The target is a PilZ domain-containing protein from unclassified Acidobacteriota, possibly a single domain of it.

Target sequence: MPEPNRRSSERRRVPRIKVDFPVTVNWGRKQYKWRAEEFSEYGILLVAPQKELVGQEISIQLTLEPPDTPLALQGMVVYSIAAGLGVRFKNVSPQQQAILTHYVQERGIGIAKPSSTKGKQPSA

Starting nanobody, numbered sequentially like the target: QVQLQESGGGLVQAGDSLRLSCAASGRTIDELNMGWFRQAPGKEREFVAGIMSGSDSTHYADFVKGRFTISRDNVKNTVYLQMNSLKPEDTAVYYCAADEFKLFGEGEDFFDYWGQGTQVTVSS

All structures and binding effects described here come from computation rather than experiment.

The first design changes Gly105 to His in CDR3 of the nanobody, where the glycine makes no stable contact with the target. The modelled interface improves, and this design becomes the template, the best sequence so far and the basis for further substitutions. His105 lies against target Tyr42 and Arg88, and in the shifted pose binder Glu106 forms a salt bridge with Arg88. Binder Lys102 gives up its backbone hydrogen bond to target Tyr79 and its contact with Ile81. The gain probably comes from placing a ring against target surface that glycine leaves uncovered.

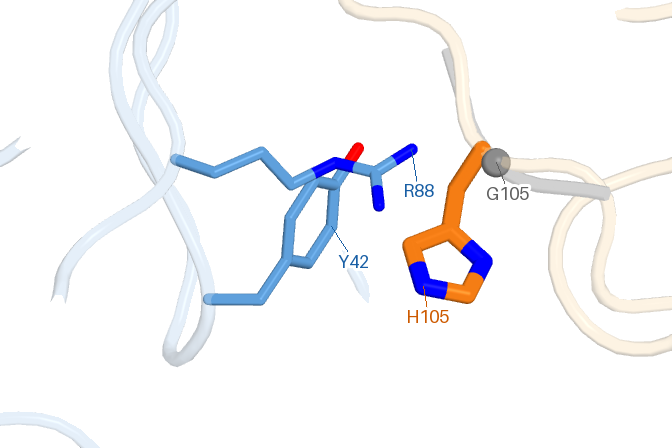
Gly105 to His beside target Tyr42 and Arg88, with the old side chain in gray, the new one in orange and target residues in blue. Dashes in these pictures mark polar contacts in a single prediction; a bond that most other predictions lack is treated as absent in the text.

The next design combines Met52 to Ala in CDR2 with a return of His105 to Gly. Met52 rests on target Tyr79 and Ile81, and His105 on Tyr42 and Arg88. The design ranks far worse, and no reliable binding pose emerges. Because it differs from the starting nanobody only by Ala52, the result suggests that a methyl group is too small to cover this hydrophobic patch, a loss compounded by removing the histidine.

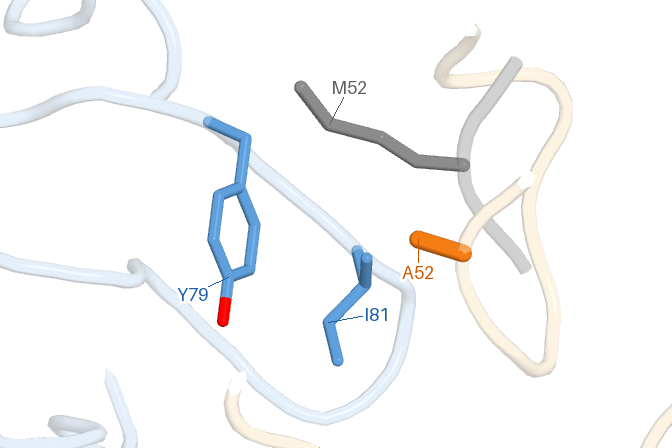
Met52 to Ala, with target Tyr79 and Ile81.

Asp109 to Glu lengthens an acidic CDR3 residue that only grazes target Pro15. Predicted binding is weaker, so the template is unchanged. Glu109 makes the same marginal contact, while the pose shifts and binder His105 separates from target Arg88. The cost may be indirect, since the local contacts do not explain it.

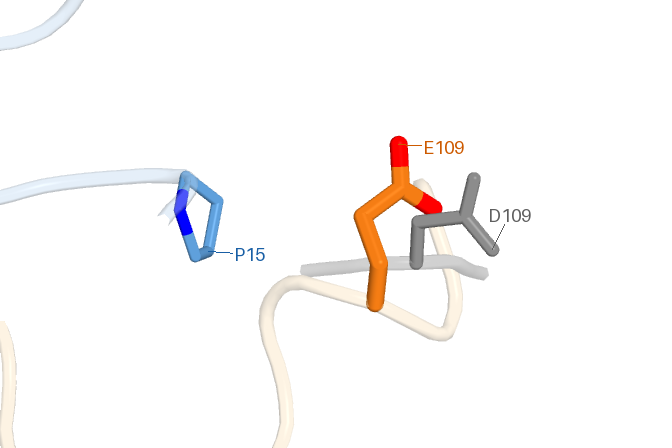
Asp109 to Glu, with target Pro15.

Gly54 to Tyr in CDR2 is paired with Phe104 to Asp in CDR3. Gly54 lies at the fringe of target Ala82, whereas Phe104 packs against target Tyr79 and forms a backbone hydrogen bond with it. The pair is predicted to be severely damaging, and the nanobody cannot be placed with confidence. Aspartate would replace aromatic packing with a charge that is costly to bury, and tyrosine may not fit where glycine sat. Either could be responsible.

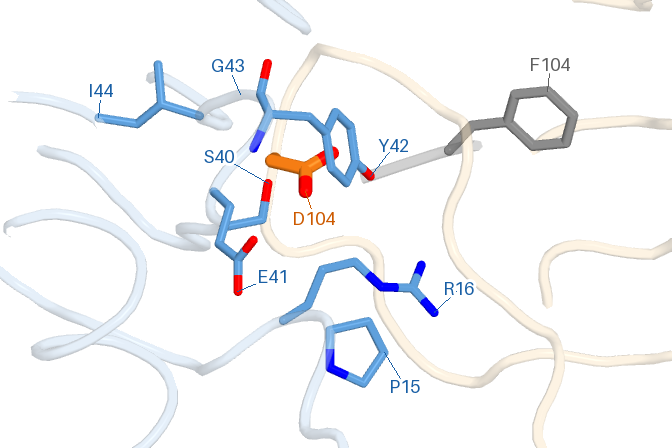
Phe104 to Asp, superimposed on the template pose, with target Pro15, Arg16 and Ser40 through Ile44.

Two adjacent CDR3 residues change next, Lys102 to Arg and Leu103 to Arg. Lys102 forms a salt bridge with target Glu37 and a backbone hydrogen bond with Glu38, and it touches Glu38, Leu45 and Ala83. Leu103 has backbone hydrogen bonds to target Arg16 and Glu38 and nestles among those residues, Phe39, Gly43, Ile44 and Leu45. The modelled interface deteriorates sharply, leaving no dependable pose. A long, charged side chain seems ill suited to the largely nonpolar site around Leu103, although Arg102 may also contribute.

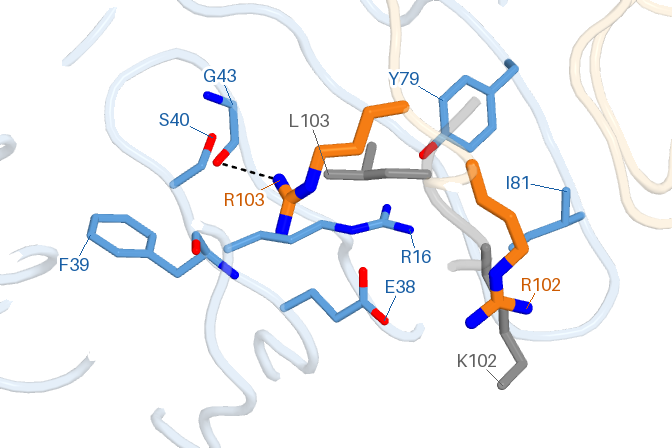
Leu103 to Arg and Lys102 to Arg, with target Arg16, Glu38, Phe39, Ser40, Gly43, Tyr79 and Ile81.

Met52 to Ile is then combined with Asp109 to Glu. In the template, Met52 covers target Tyr79 and Ile81, and Asp109 brushes Pro15. This combination is predicted to stabilize the complex, and both substitutions are carried forward. Ile52 keeps only the Tyr79 contact, and Glu109 remains peripheral. As the pose adjusts, binder Lys102 trades its salt bridge with target Glu37 for renewed contact with Ile81 and a backbone hydrogen bond to Tyr79, while binder His105 leaves target Arg88 and meets Arg16. Since Glu109 alone ranks worse, Ile52 is the likely source of the gain, perhaps because its compact, branched side chain lets CDR3 settle more favorably.

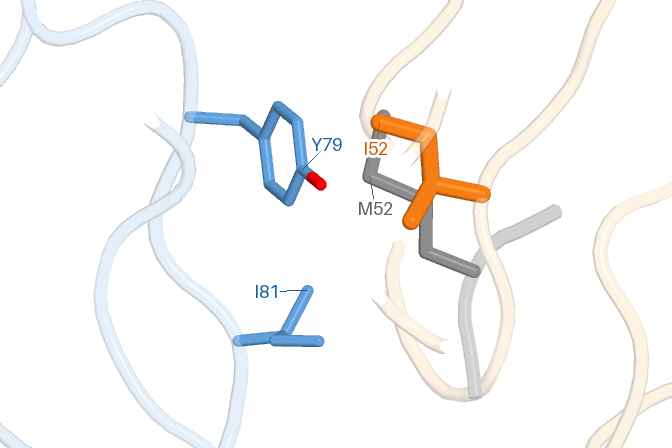
Met52 to Ile, with target Tyr79 and Ile81.

The following design carries Leu103 to Met and Glu109 to Ser. Leu103 occupies the site between target Arg16, Glu38, Phe39 and Gly43 to Leu45, while Glu109 just reaches Pro15. Predicted binding is much weaker. Met103 retains most of the packing but loses both the contact and the backbone hydrogen bond with target Arg16, and Ser109 only skims target Arg12 to Val14. Binder Lys102 returns to target Glu37 at the expense of Tyr79 and Ile81, and binder His105 swings from Arg16 back to Arg88. Flexible methionine may hold the loop less precisely than leucine, but its effect cannot be separated from that of the serine.

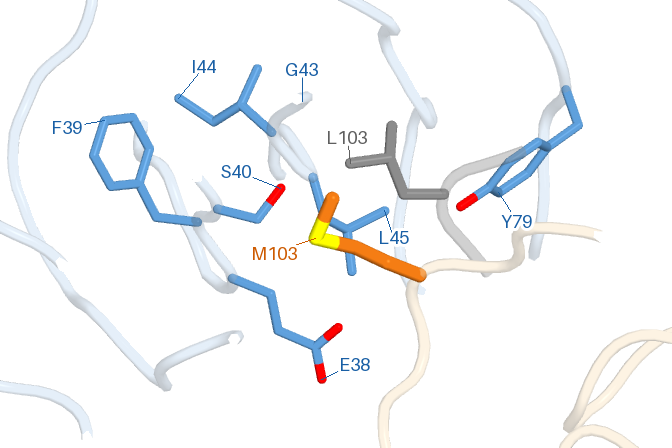
Leu103 to Met, with target Glu38, Phe39, Ser40, Gly43, Ile44, Leu45 and Tyr79.

Another design introduces Lys102 to Arg and Leu103 to Phe. Lys102 now makes backbone hydrogen bonds to target Glu38 and Tyr79 and lies along Glu38, Leu45, Ile81 and Ala83, with Leu103 in its usual site. The result ranks far below the template. Arg102 keeps those hydrogen bonds and pairs with target Glu37, but packs only against Ala83. Phe103 loses the hydrogen bond to target Arg16 and sits against Gly43, Ile44 and Val87, and binder His105 loses its hold on target Arg16, Ser40 and Tyr42. The two bulkier side chains together appear to unseat the loop.

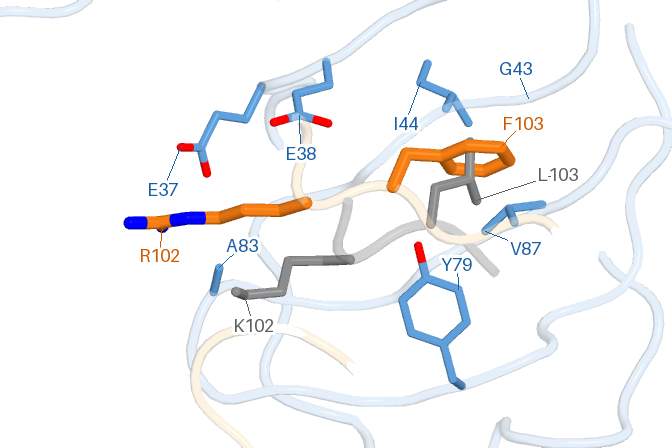
Leu103 to Phe and Lys102 to Arg, with target Glu37, Glu38, Gly43, Ile44, Tyr79, Ala83 and Val87.

Glu106 to Ser removes a CDR3 charge that has no persistent target partner in the current template. The substitution is predicted to destabilize the complex. Ser106 likewise has no steady contact, and binder Lys102 regains its salt bridge with target Glu37 as the pose moves. The contacts offer no clear explanation, though longer-range attraction to nearby target arginines could matter.

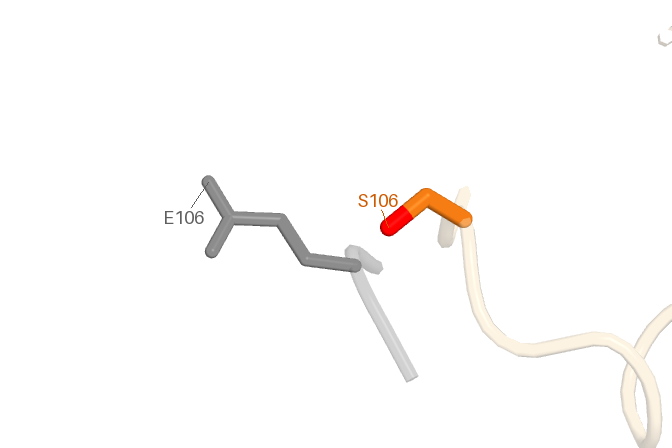
Glu106 to Ser, with no target residue close enough to be shown.

Ile52 to Phe and Lys102 to Glu both act on the region around target Tyr79. Ile52 packs against that ring, and Lys102 links it to target Glu38 through backbone hydrogen bonds. The modelled interface deteriorates greatly, and no credible pose is found. The charge reversal would put a carboxylate near target Glu37 and Glu38, and phenylalanine may crowd Tyr79. Their shares of the loss are unknown.

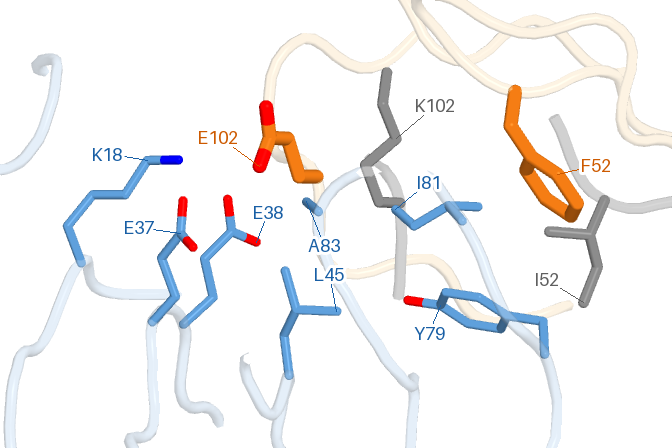
Lys102 to Glu and Ile52 to Phe, with target Lys18, Glu37, Glu38, Leu45, Tyr79, Ile81 and Ala83.

Asp99 to Gly is tested with Leu103 to Pro, both in CDR3. Asp99 forms a salt bridge with target Arg16, and Leu103 bonds through its backbone to Arg16 and Glu38. These substitutions are predicted to be highly damaging, and the binding geometry becomes uncertain. Glycine cannot make the salt bridge, while proline lacks an amide hydrogen and restricts the backbone, so the pair plausibly removes both means of holding Arg16.

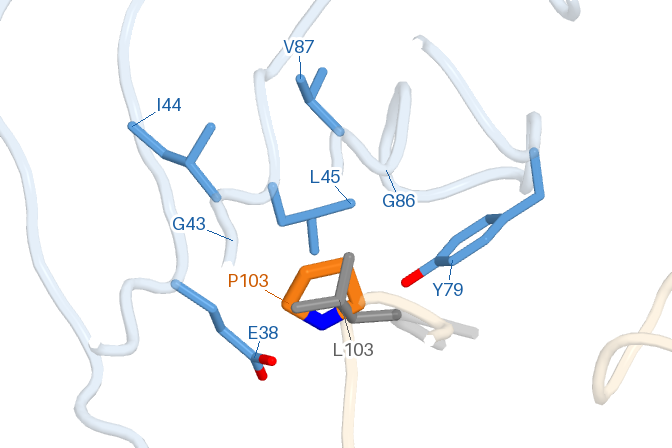
Leu103 to Pro, with target Glu38, Gly43, Ile44, Leu45, Tyr79, Gly86 and Val87.

Asn33 to Thr in CDR1 accompanies Glu108 to Asp in CDR3. Asn33 has a glancing contact with target Arg16, and Glu108 has no lasting one. The design ranks better and replaces the template, with both substitutions retained. The pose shifts, yet neither new residue steadily touches the target. An effect on loop conformation is possible, but the contacts neither explain the gain nor assign it to one substitution.

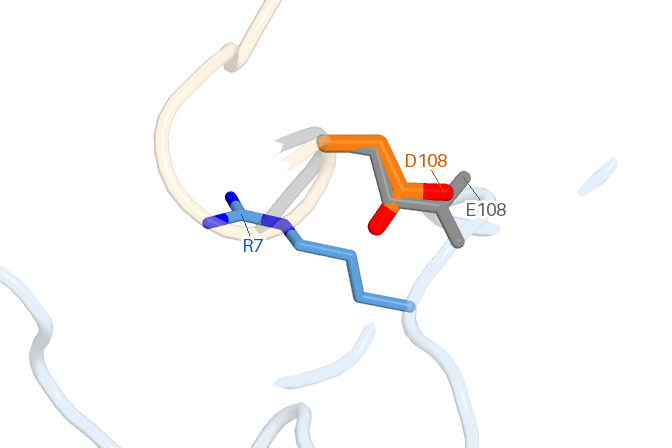
Glu108 to Asp in the two superimposed designs, with target Arg7.

His105 to Gly and Glu109 to Asp restore two starting residues. His105 packs against target Arg16 and Tyr42 and hydrogen-bonds to Ser40, whereas Glu109 has no steady partner in this template. Predicted binding is far weaker. Gly105 makes no stable contact. Asp109 gains packing and a backbone-to-backbone hydrogen bond with target Val14, and binder Ile52 and Lys102 reach target Ile81 and Leu45, respectively. These additions do not compensate, and in light of the first design the missing histidine is probably the main cause.

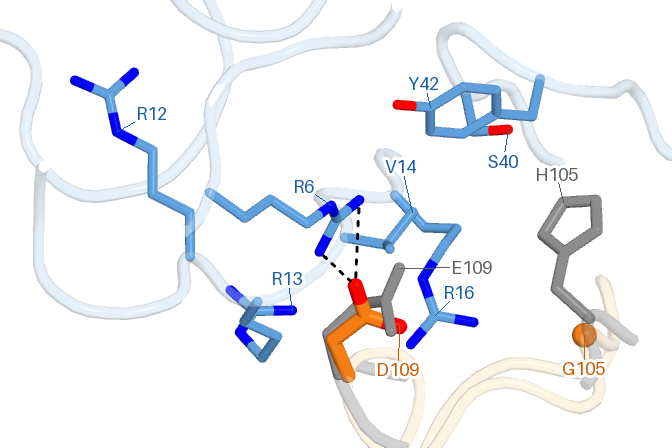
Glu109 to Asp and His105 to Gly, with target Arg6, Arg12, Arg13, Val14, Arg16, Ser40 and Tyr42.

Ser55 to Phe enlarges a CDR2 residue that rests against target Ile81. The substitution is predicted to destabilize the complex strongly. Phe55 touches target Ile81 and Ala82, and in the altered pose binder Lys102 gains Glu37 and Leu45 while binder Glu106 pairs with Arg88. However, Lys102 leaves target Ala83 and binder His105 leaves Arg16. The large ring probably pushes the nanobody out of its preferred position, which the added contacts do not offset.

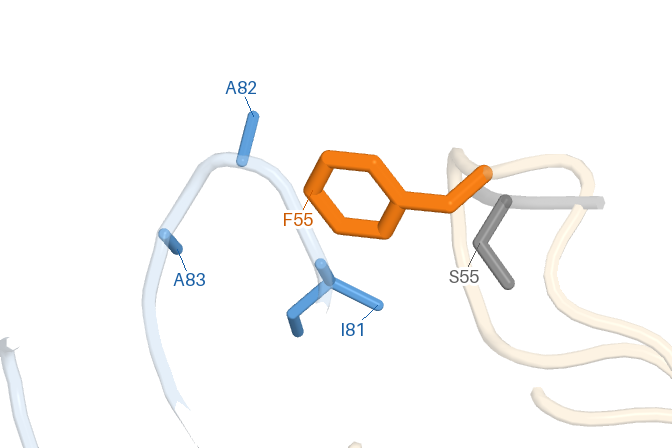
Ser55 to Phe, with target Ile81, Ala82 and Ala83.

Phe110 to Met is combined with Asp112 to Met in CDR3. Phe110 lies against target Arg16 and Tyr42 and has a backbone hydrogen bond to Arg16, while Asp112 makes no steady contact. The modelled interface deteriorates. Met110 preserves these interactions and adds target Val14, and Met112 only brushes Arg13, but binder His105 loses its Arg16 contact and its hydrogen bond to Ser40. The aromatic ring may support this arrangement better than methionine does, although the lost charge at position 112 could also matter.

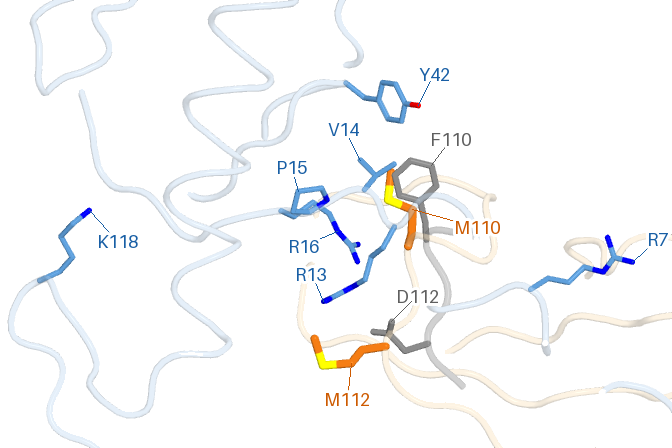
Phe110 to Met and Asp112 to Met, with target Arg7, Arg13, Val14, Pro15, Arg16, Tyr42 and Lys118.

The best design overall carries Asn33 to Thr, Met52 to Ile, Gly105 to His, Glu108 to Asp and Asp109 to Glu. It ranks far better than the starting nanobody, and its interface is predicted with confidence.

Final sequence: QVQLQESGGGLVQAGDSLRLSCAASGRTIDELTMGWFRQAPGKEREFVAGIISGSDSTHYADFVKGRFTISRDNVKNTVYLQMNSLKPEDTAVYYCAADEFKLFHEGDEFFDYWGQGTQVTVSS

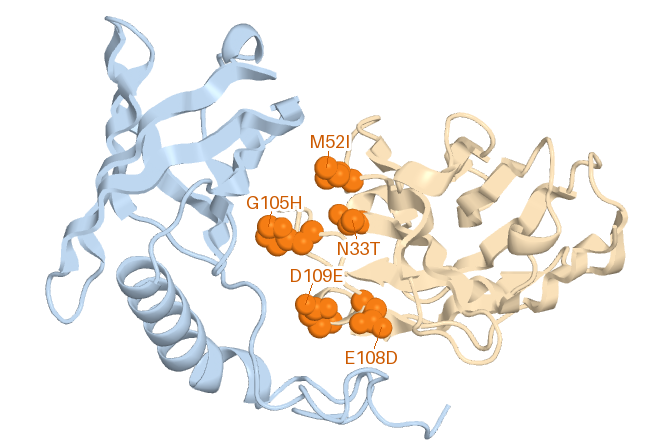
The final complex, with the target in pale blue, the nanobody in pale orange and side chains that differ from the start as orange spheres.

The predictions favor a CDR3 whose backbone hydrogen-bonds to target Arg16, Glu38 and Tyr79. Lysine suits binder position 102, near the target's acidic residues, and leucine suits position 103, against target Phe39 and Gly43 to Leu45. Around target Arg16, the favored design places Asp99 for a salt bridge and the rings of Phe101, His105 and Phe110 for packing, with His105 also reaching Ser40 and Tyr42. Target Tyr79 is covered by binder Phe104, His59 and a medium-sized hydrophobic residue at position 52, preferably isoleucine. A small residue is favored at binder position 55, beside target Ile81, and glutamate is preferred to serine at 106.

The clearest things to avoid are glycine at binder position 105, alanine at 52 and a bulky ring at 55. Every design replacing Lys102, Leu103 or Phe104 also ranks far worse, although each includes a second substitution. Extra salt bridges to target Glu37 or Arg88 do not reliably help, and the models favor keeping CDR3 seated between Arg16 and Tyr79 over gaining contacts at the edge.